Client: My target is large ribosomal subunit protein uL23 from unclassified Actinomycetota.

Target sequence: MKDPRDIIISPIVSEKSYAAVEQKQYSFYIDPRVDKEEVKKAFEKIFNVTVLSVNTINVKAKPKRLGKSTGYSARMKKAIVKVGKKDKIDFFESTV

Starting antibody Fv, with heavy (HC) and light (LC) chains each numbered sequentially: VH: QVQLVQSGAEVKKPGSSVKVSCKASGGSFHAFSVSWVRQAPGQGLEWMGRIFFPLIFRNYAQKFQGRVTITADESTSTAYMELSSLRSEDTAVYYCASRRRSISDDNEVRNIWGQGTMVTVSS VL: DIQMTQSPSSLSASVGDRVTITCRASQGDTNNLAWYQQKPGKAPKLLIYDTKHQATGVPSRFSGSGSGTDFTFTISSLQPEDIATYYCQQKQINSRTFGGGTKVEIK

Consultant: Every structure and outcome here is a prediction, not a measurement.

Client: LC R96, in CDR-L3, hydrogen-bonds to target T95 and V96. Does LC R96L improve binding, or is it a liability?

Consultant: It improves predicted binding and becomes the running best. The leucine packs against target V96, whose backbone now bonds to LC Y36 instead of HC S35. A nonpolar neighbour probably suits this terminal valine, provided another group satisfies its backbone.

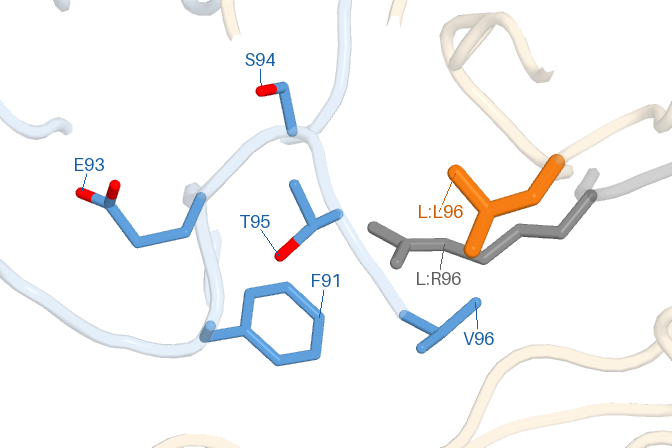
LC R96L beside target T95 and V96, with the old side chain gray, the new one orange and target residues blue. In every panel, a dashed line is a polar contact in that particular model; the text goes by what most predictions agree on, which may be fewer bonds.

Client: LC N32 rests against target S94, and LC I93 against target V13, S14, E15 and Y18. Should I prioritize LC N32R with LC I93L?

Consultant: Yes, predicted binding rises, and both carry forward. Each keeps its contacts, LC L93 adds a backbone hydrogen bond to target Y18, and HC R99 gains a salt bridge with target D90. Those additions may explain the gain, though neither mutation can be credited alone.

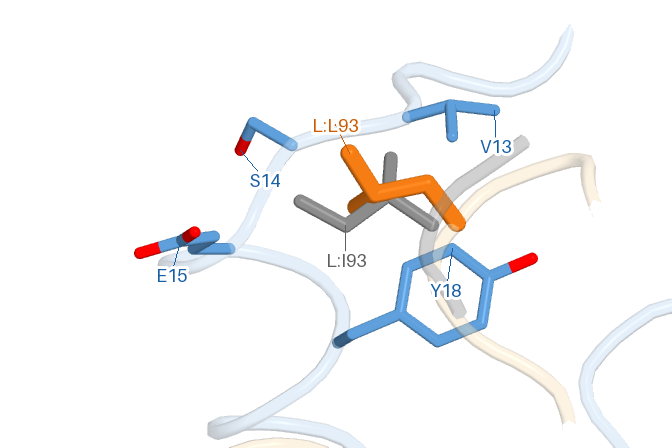
LC I93L with target V13, S14, E15 and Y18.

Client: HC H30 bonds to the backbone of target I46. HC R99, in CDR-H3, salt-bridges target D90 and bonds to T95 and V96 in the target's tail. LC K91 bonds to the backbone of target F91 and E93. What happens with HC H30F, HC R99N and LC K91M?

Consultant: Predicted binding stays level, so the running best stands. The phenylalanine finds no lasting partner, the asparagine bonds only to target T95, and the methionine grazes the surface. New bonds from the CDR-H2 backbone to target R5 may compensate.

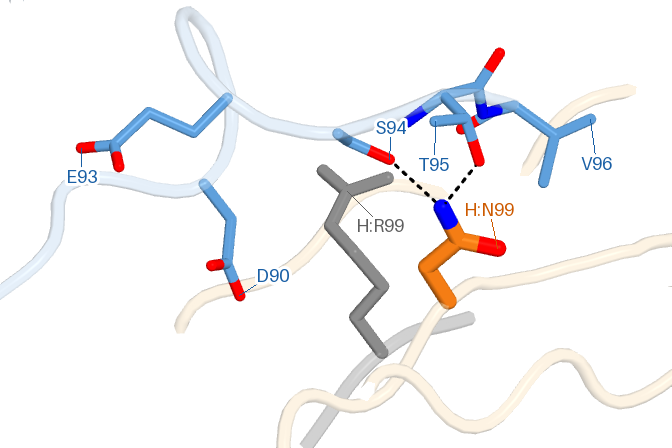
HC R99N with target D90, T95 and V96.

Client: HC S35 touches target V96, and HC R101 touches target K88. Does the mutant with HC S35I and HC R101T show enhanced affinity over the running best?

Consultant: No, predicted affinity is diminished. Isoleucine still meets target V96, and the threonine's backbone bonds to that of target D90, but HC R50 and HC R99 lose bonds to the target's backbone. Extra bulk at HC 35 may displace the tail.

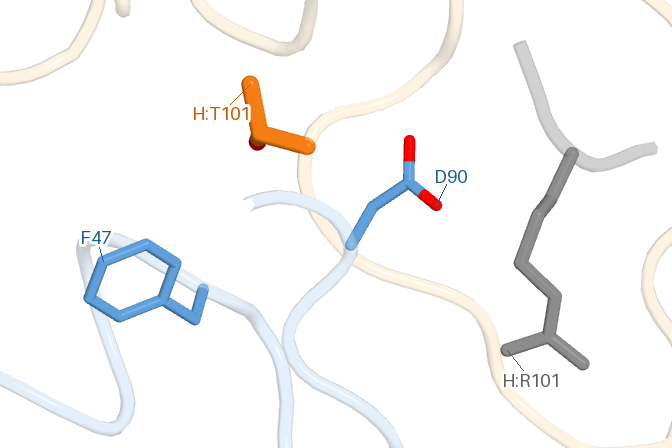
HC R101T near target F47 and D90, with the old binder laid onto the new pose.

Client: HC S33 hydrogen-bonds to target D90, while HC R101 and HC D106 touch target K88 and K86, respectively. True or false: HC S33E, HC R101T and HC D106E together would boost affinity.

Consultant: False; computed affinity goes down. All three replacements only skim the target. Glutamate at HC 33 is a plausible culprit, since it brings a negative charge where serine bonded to an aspartate.

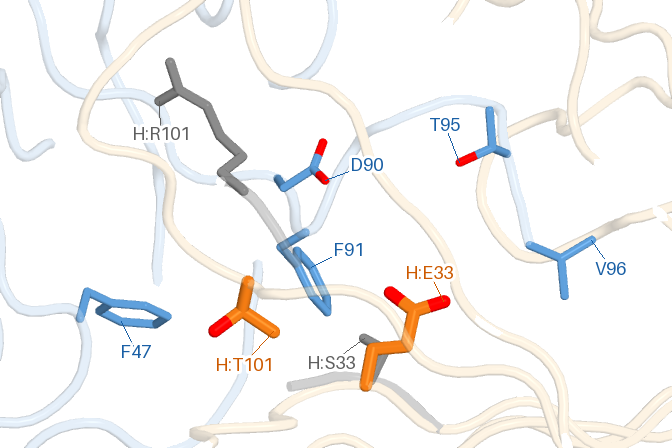
HC R101T and HC S33E near target D90 and F91, with the old binder laid onto the new pose.

Client: HC S35 sits against target V96, and HC R99 links target D90 to the tail. Does HC S35L with HC R99K improve binding, or is it a liability?

Consultant: It's a predicted liability. Leucine still touches target V96, but lysine pairs with target E93 and lacks the arginine's hydrogen bonds. HC N111 and LC Y36 also release the backbone of target V96, suggesting a less secure tail.

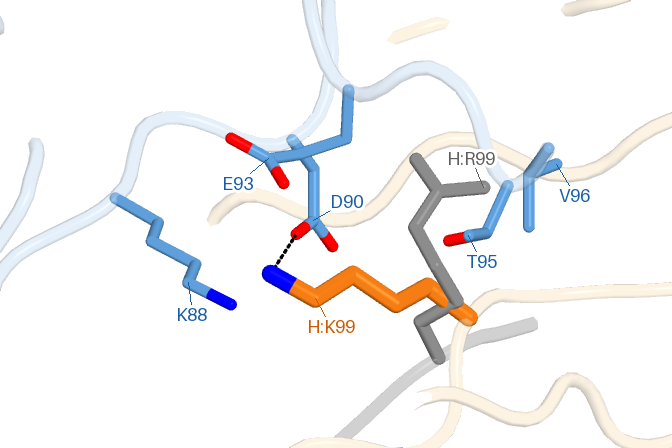
HC R99K with target D90, E93 and V96.

Client: HC S33, in CDR-H1, bonds to target D90 through both backbone and side chain. Should I prioritize HC S33T?

Consultant: No particular reason; predicted binding is unchanged, and the serine stays. Threonine retains the hydroxyl and both bonds, and its extra methyl apparently adds little here.

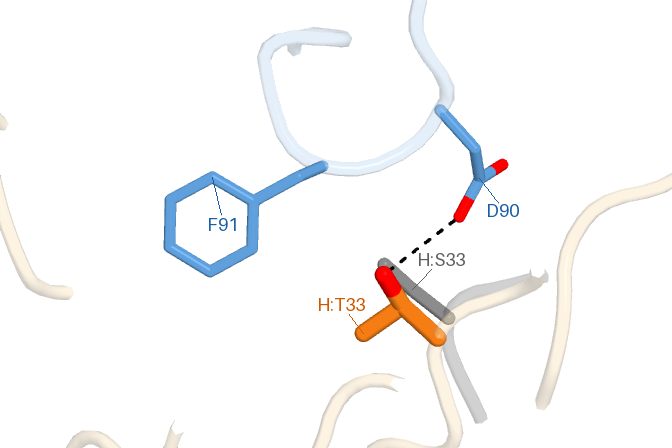
HC S33T with target D90 and F91.

Client: HC F32 only brushes target D90, as LC Q92 does target E15. What happens when the binder carries HC F32S and LC Q92Y?

Consultant: Binding is expected to improve, making this the running best. The serine remains marginal, while the tyrosine hydrogen-bonds to target E15. Its longer reach is a likely reason, although the two mutations aren't separated.

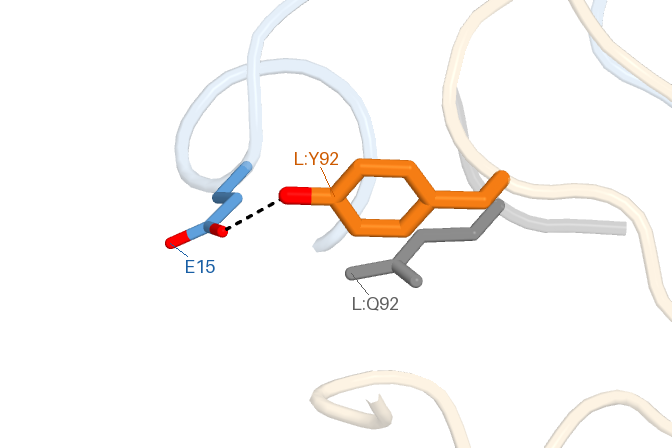
LC Q92Y with target E15.

Client: HC R99 holds target D90, T95 and V96, and LC K91 bonds to the backbone of target F91 and E93. Does the mutant with HC R99I and LC K91R show enhanced affinity?

Consultant: No, modelled affinity is diminished. Isoleucine lies against target S94 and T95, and the new arginine bonds to the backbone of target F92. Losing the salt bridge and hydrogen bonds of HC R99 probably outweighs gains such as LC R32 pairing with target E22.

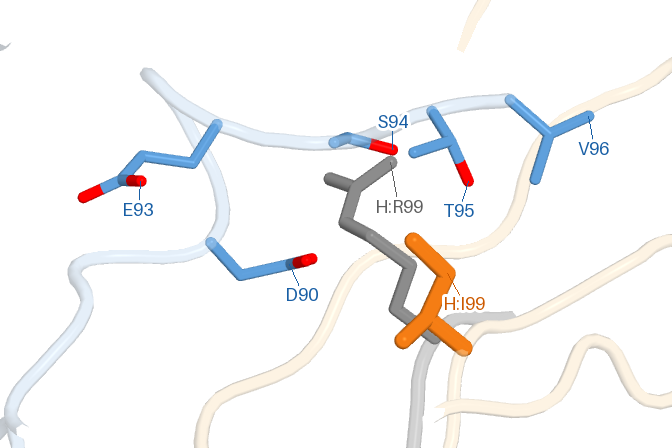
HC R99I with target D90, S94 and T95.

Client: HC R101 bonds to the backbone of target K88, and LC D50 to target S94. True or false: HC R101K with LC D50N would boost affinity.

Consultant: False; predicted affinity stays level. Lysine makes no stable contact, while asparagine preserves the bond to target S94. That bond apparently needs a polar partner but no charge.

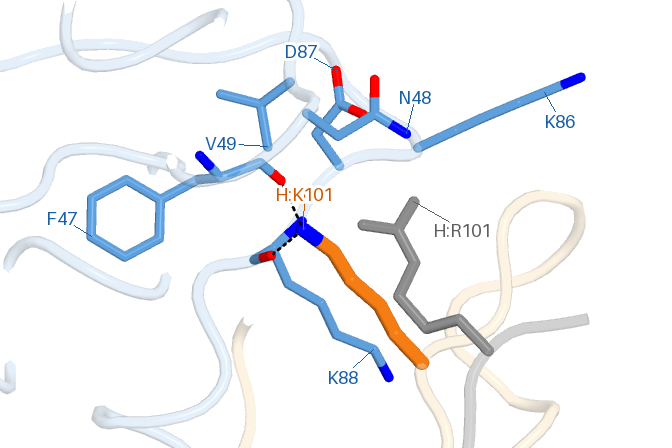
HC R101K near target K86, D87 and K88.

Client: In CDR-L1, LC D29 lies near the like-charged target E15, and LC R32 touches target Y18 and S94. Does LC D29E with LC R32H improve binding, or is it a liability?

Consultant: Neither; it's predicted to be neutral. Glutamate avoids the close approach to target E15, while histidine keeps target S94 but loses target Y18. Reduced repulsion and lost packing may cancel.

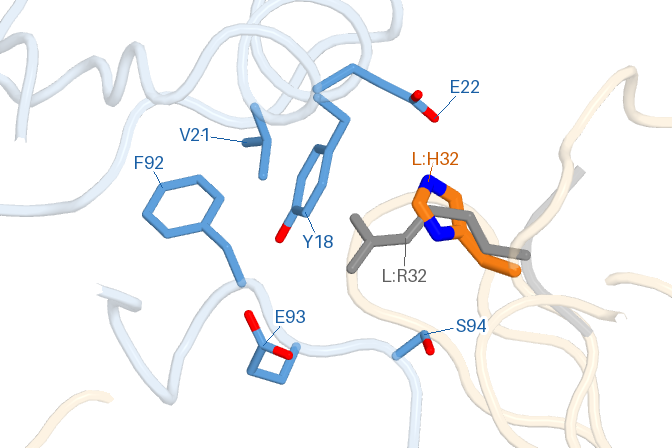
LC R32H near target Y18 and S94.

Client: HC R99 salt-bridges target D90 and bonds to the tail, while HC R101 and LC Q89 bond to the backbone of target K88 and S94, respectively. Should I prioritize HC R99Y, HC R101L and LC Q89Y together?

Consultant: No, deprioritize them; predicted binding falls. HC Y99 rests on target D90 and E93, HC L101 on target K88, and LC Y89 along the tail. All three trade polar bonds for packing, probably a poor exchange on this charged stretch.

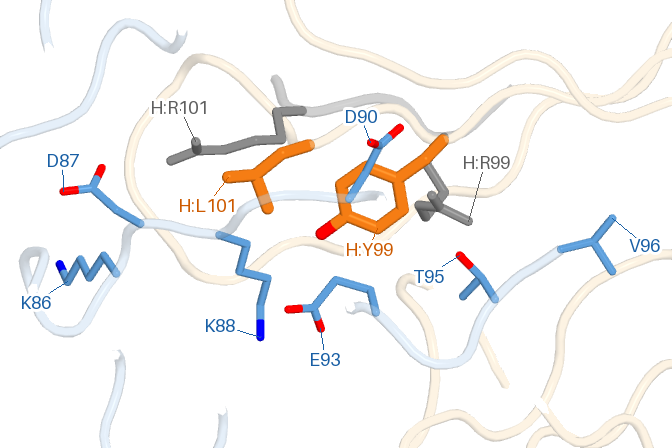
HC R99Y and HC R101L with target K88, D90 and E93.

Client: HC S35 contacts target V96, and LC L93 contacts target V13 and S14. What happens with HC S35K and LC L93M?

Consultant: Binding is expected to deteriorate. Both keep those contacts and methionine adds target Y18, but HC L55 leaves target R5, I46 and F47. A long, charged lysine may fit badly beside the terminal valine, consistent with the other enlargements of HC 35.

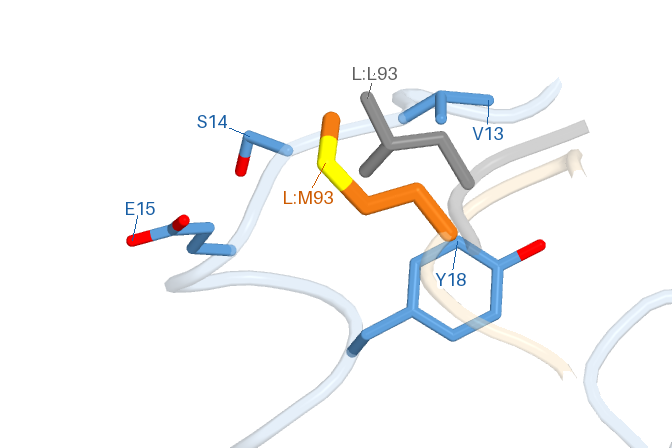
LC L93M with target V13, S14 and Y18.

Client: LC N94, in CDR-L3, leans on target V13. Does the LC N94E mutant show enhanced affinity over the running best?

Consultant: No, predicted affinity is comparable. Glutamate keeps target V13 and reaches target F91, but these nonpolar residues offer its charge no partner, which may limit any benefit.

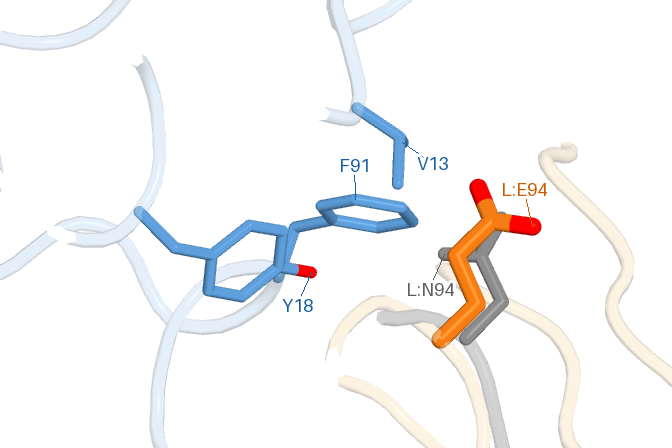
LC N94E with target V13, Y18 and F91.

Client: HC L55, in CDR-H2, nestles among target R5, I8, I46 and F47, and LC D50 bonds to target S94. True or false: HC L55H with LC D50Q would boost affinity.

Consultant: False; computed affinity goes down. Neither replacement holds a steady contact. Histidine is probably too polar for that largely hydrophobic patch, and glutamine may be too long for the bond that aspartate and asparagine both make.

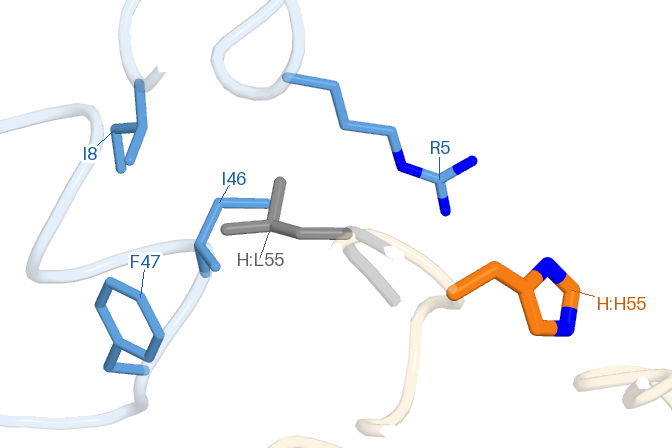
HC L55H near target R5, I8, I46 and F47.

Client: HC F57 covers target I9, S10, P11 and F91, and LC N94 touches target V13. Does HC F57W with LC N94D improve binding, or is it a liability?

Consultant: Neither; the prediction is neutral. Tryptophan also reaches target I8, F28 and F47 and bonds to the backbone of target I9, while aspartate stays on target V13. The contacts don't explain why this wider footprint brings no gain.

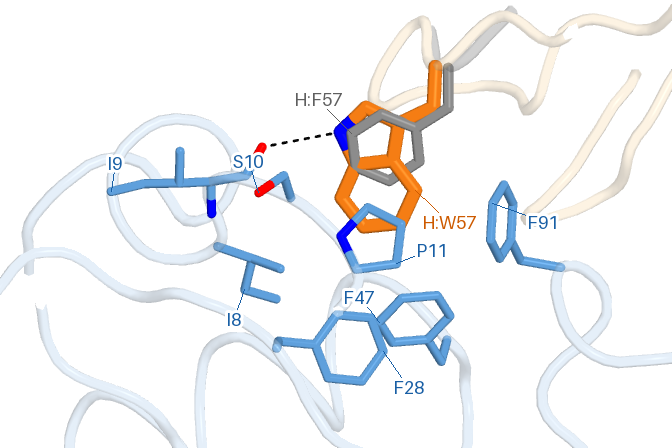
HC F57W with target I9, P11, F28 and F91.

Client: HC F57 lies over target I9 to P11 and F91, and HC N111 bonds to the backbone of target V96. Should I prioritize HC F57K with HC N111Q?

Consultant: Yes, predicted binding rises, and this becomes the running best. Lysine has no persistent contact, and glutamine keeps the bond to target V96. Nearby, HC P54 gains target R5 and F47, while HC L55 trades target R5 and I46 for target F28. CDR-H2 may settle better, but the mutated residues' own contacts don't explain the gain.

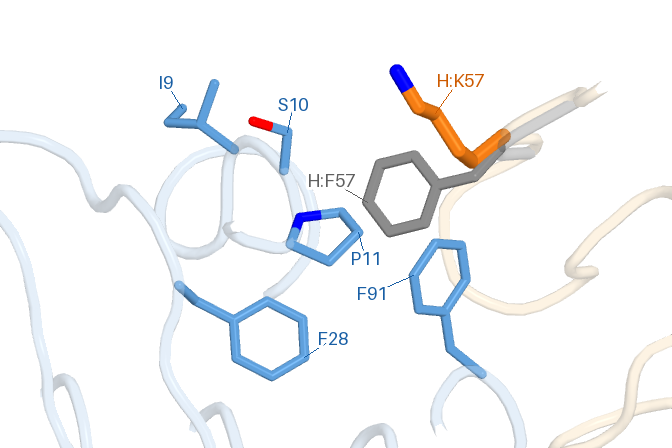
HC F57K near target I9, S10, P11 and F91.

Client: HC A31 grazes target I46, F47 and D90, and HC S33 bonds to target D90. LC K91 bonds to target Y18 and the backbone of target F91 and E93. What happens with HC A31T, HC S33T and LC K91Y?

Consultant: Binding is predicted to improve, and all three carry forward. HC T31 packs against target F47 and LC Y91 against target T95, while HC T33 touches target D90 and bonds to target S94 and the backbone of target V96. The tail appears to reseat. Since HC S33T alone is neutral in an earlier background, the gain probably depends on its companions or the changed setting.

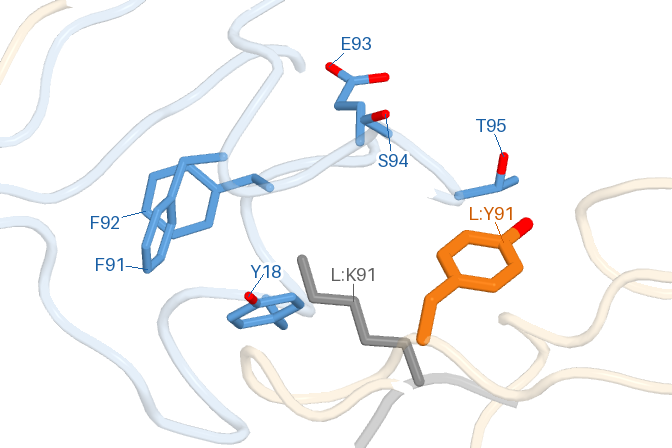
LC K91Y with target Y18, F91, E93 and T95.

Client: Which design is best overall?

Consultant: That last mutant, predicted to bind far better than the start, with a confidently modelled interface. It carries HC A31T, F32S, S33T, F57K and N111Q, plus LC N32R, K91Y, Q92Y, I93L and R96L.

Final sequence: VH: QVQLVQSGAEVKKPGSSVKVSCKASGGSFHTSTVSWVRQAPGQGLEWMGRIFFPLIKRNYAQKFQGRVTITADESTSTAYMELSSLRSEDTAVYYCASRRRSISDDNEVRQIWGQGTMVTVSS VL: DIQMTQSPSSLSASVGDRVTITCRASQGDTNRLAWYQQKPGKAPKLLIYDTKHQATGVPSRFSGSGSGTDFTFTISSLQPEDIATYYCQQYYLNSLTFGGGTKVEIK

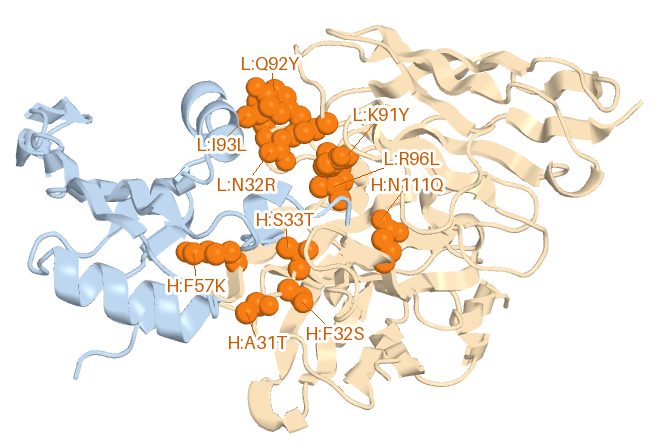
The final complex, with the target pale blue, the binder pale orange and side chains that differ from the start as orange spheres.

Client: What does this target want from a binder?

Consultant: The predictions favor a snug pocket for the target's tail, with packing for its terminal valine and hydrogen bonds for its backbone. LC L96, HC A97 and a small HC S35 surround target V96, LC Y91 lies against target T95, and HC T33, HC R50, HC Q111, LC Y36 and LC Q89 supply the bonds.

On the adjoining charged stretch they favor opposite charges: HC R99 with target D90, HC R101 with target D87, and HC D106 with target K86. Around target F47 they favor nonpolar side chains at HC 52, 54 and 55, though HC 57 need not be aromatic. On the light chain, LC L93 covers target V13 to E15, while LC R32 and LC Y92 pack against target Y18.

They disfavor bulk at HC 35, glutamate at HC 33, histidine at HC 55, and lysine, isoleucine or tyrosine at HC 99. Each warning comes from combined mutations, so the blame is inferred. Extra contacts alone are no assurance of better predicted binding.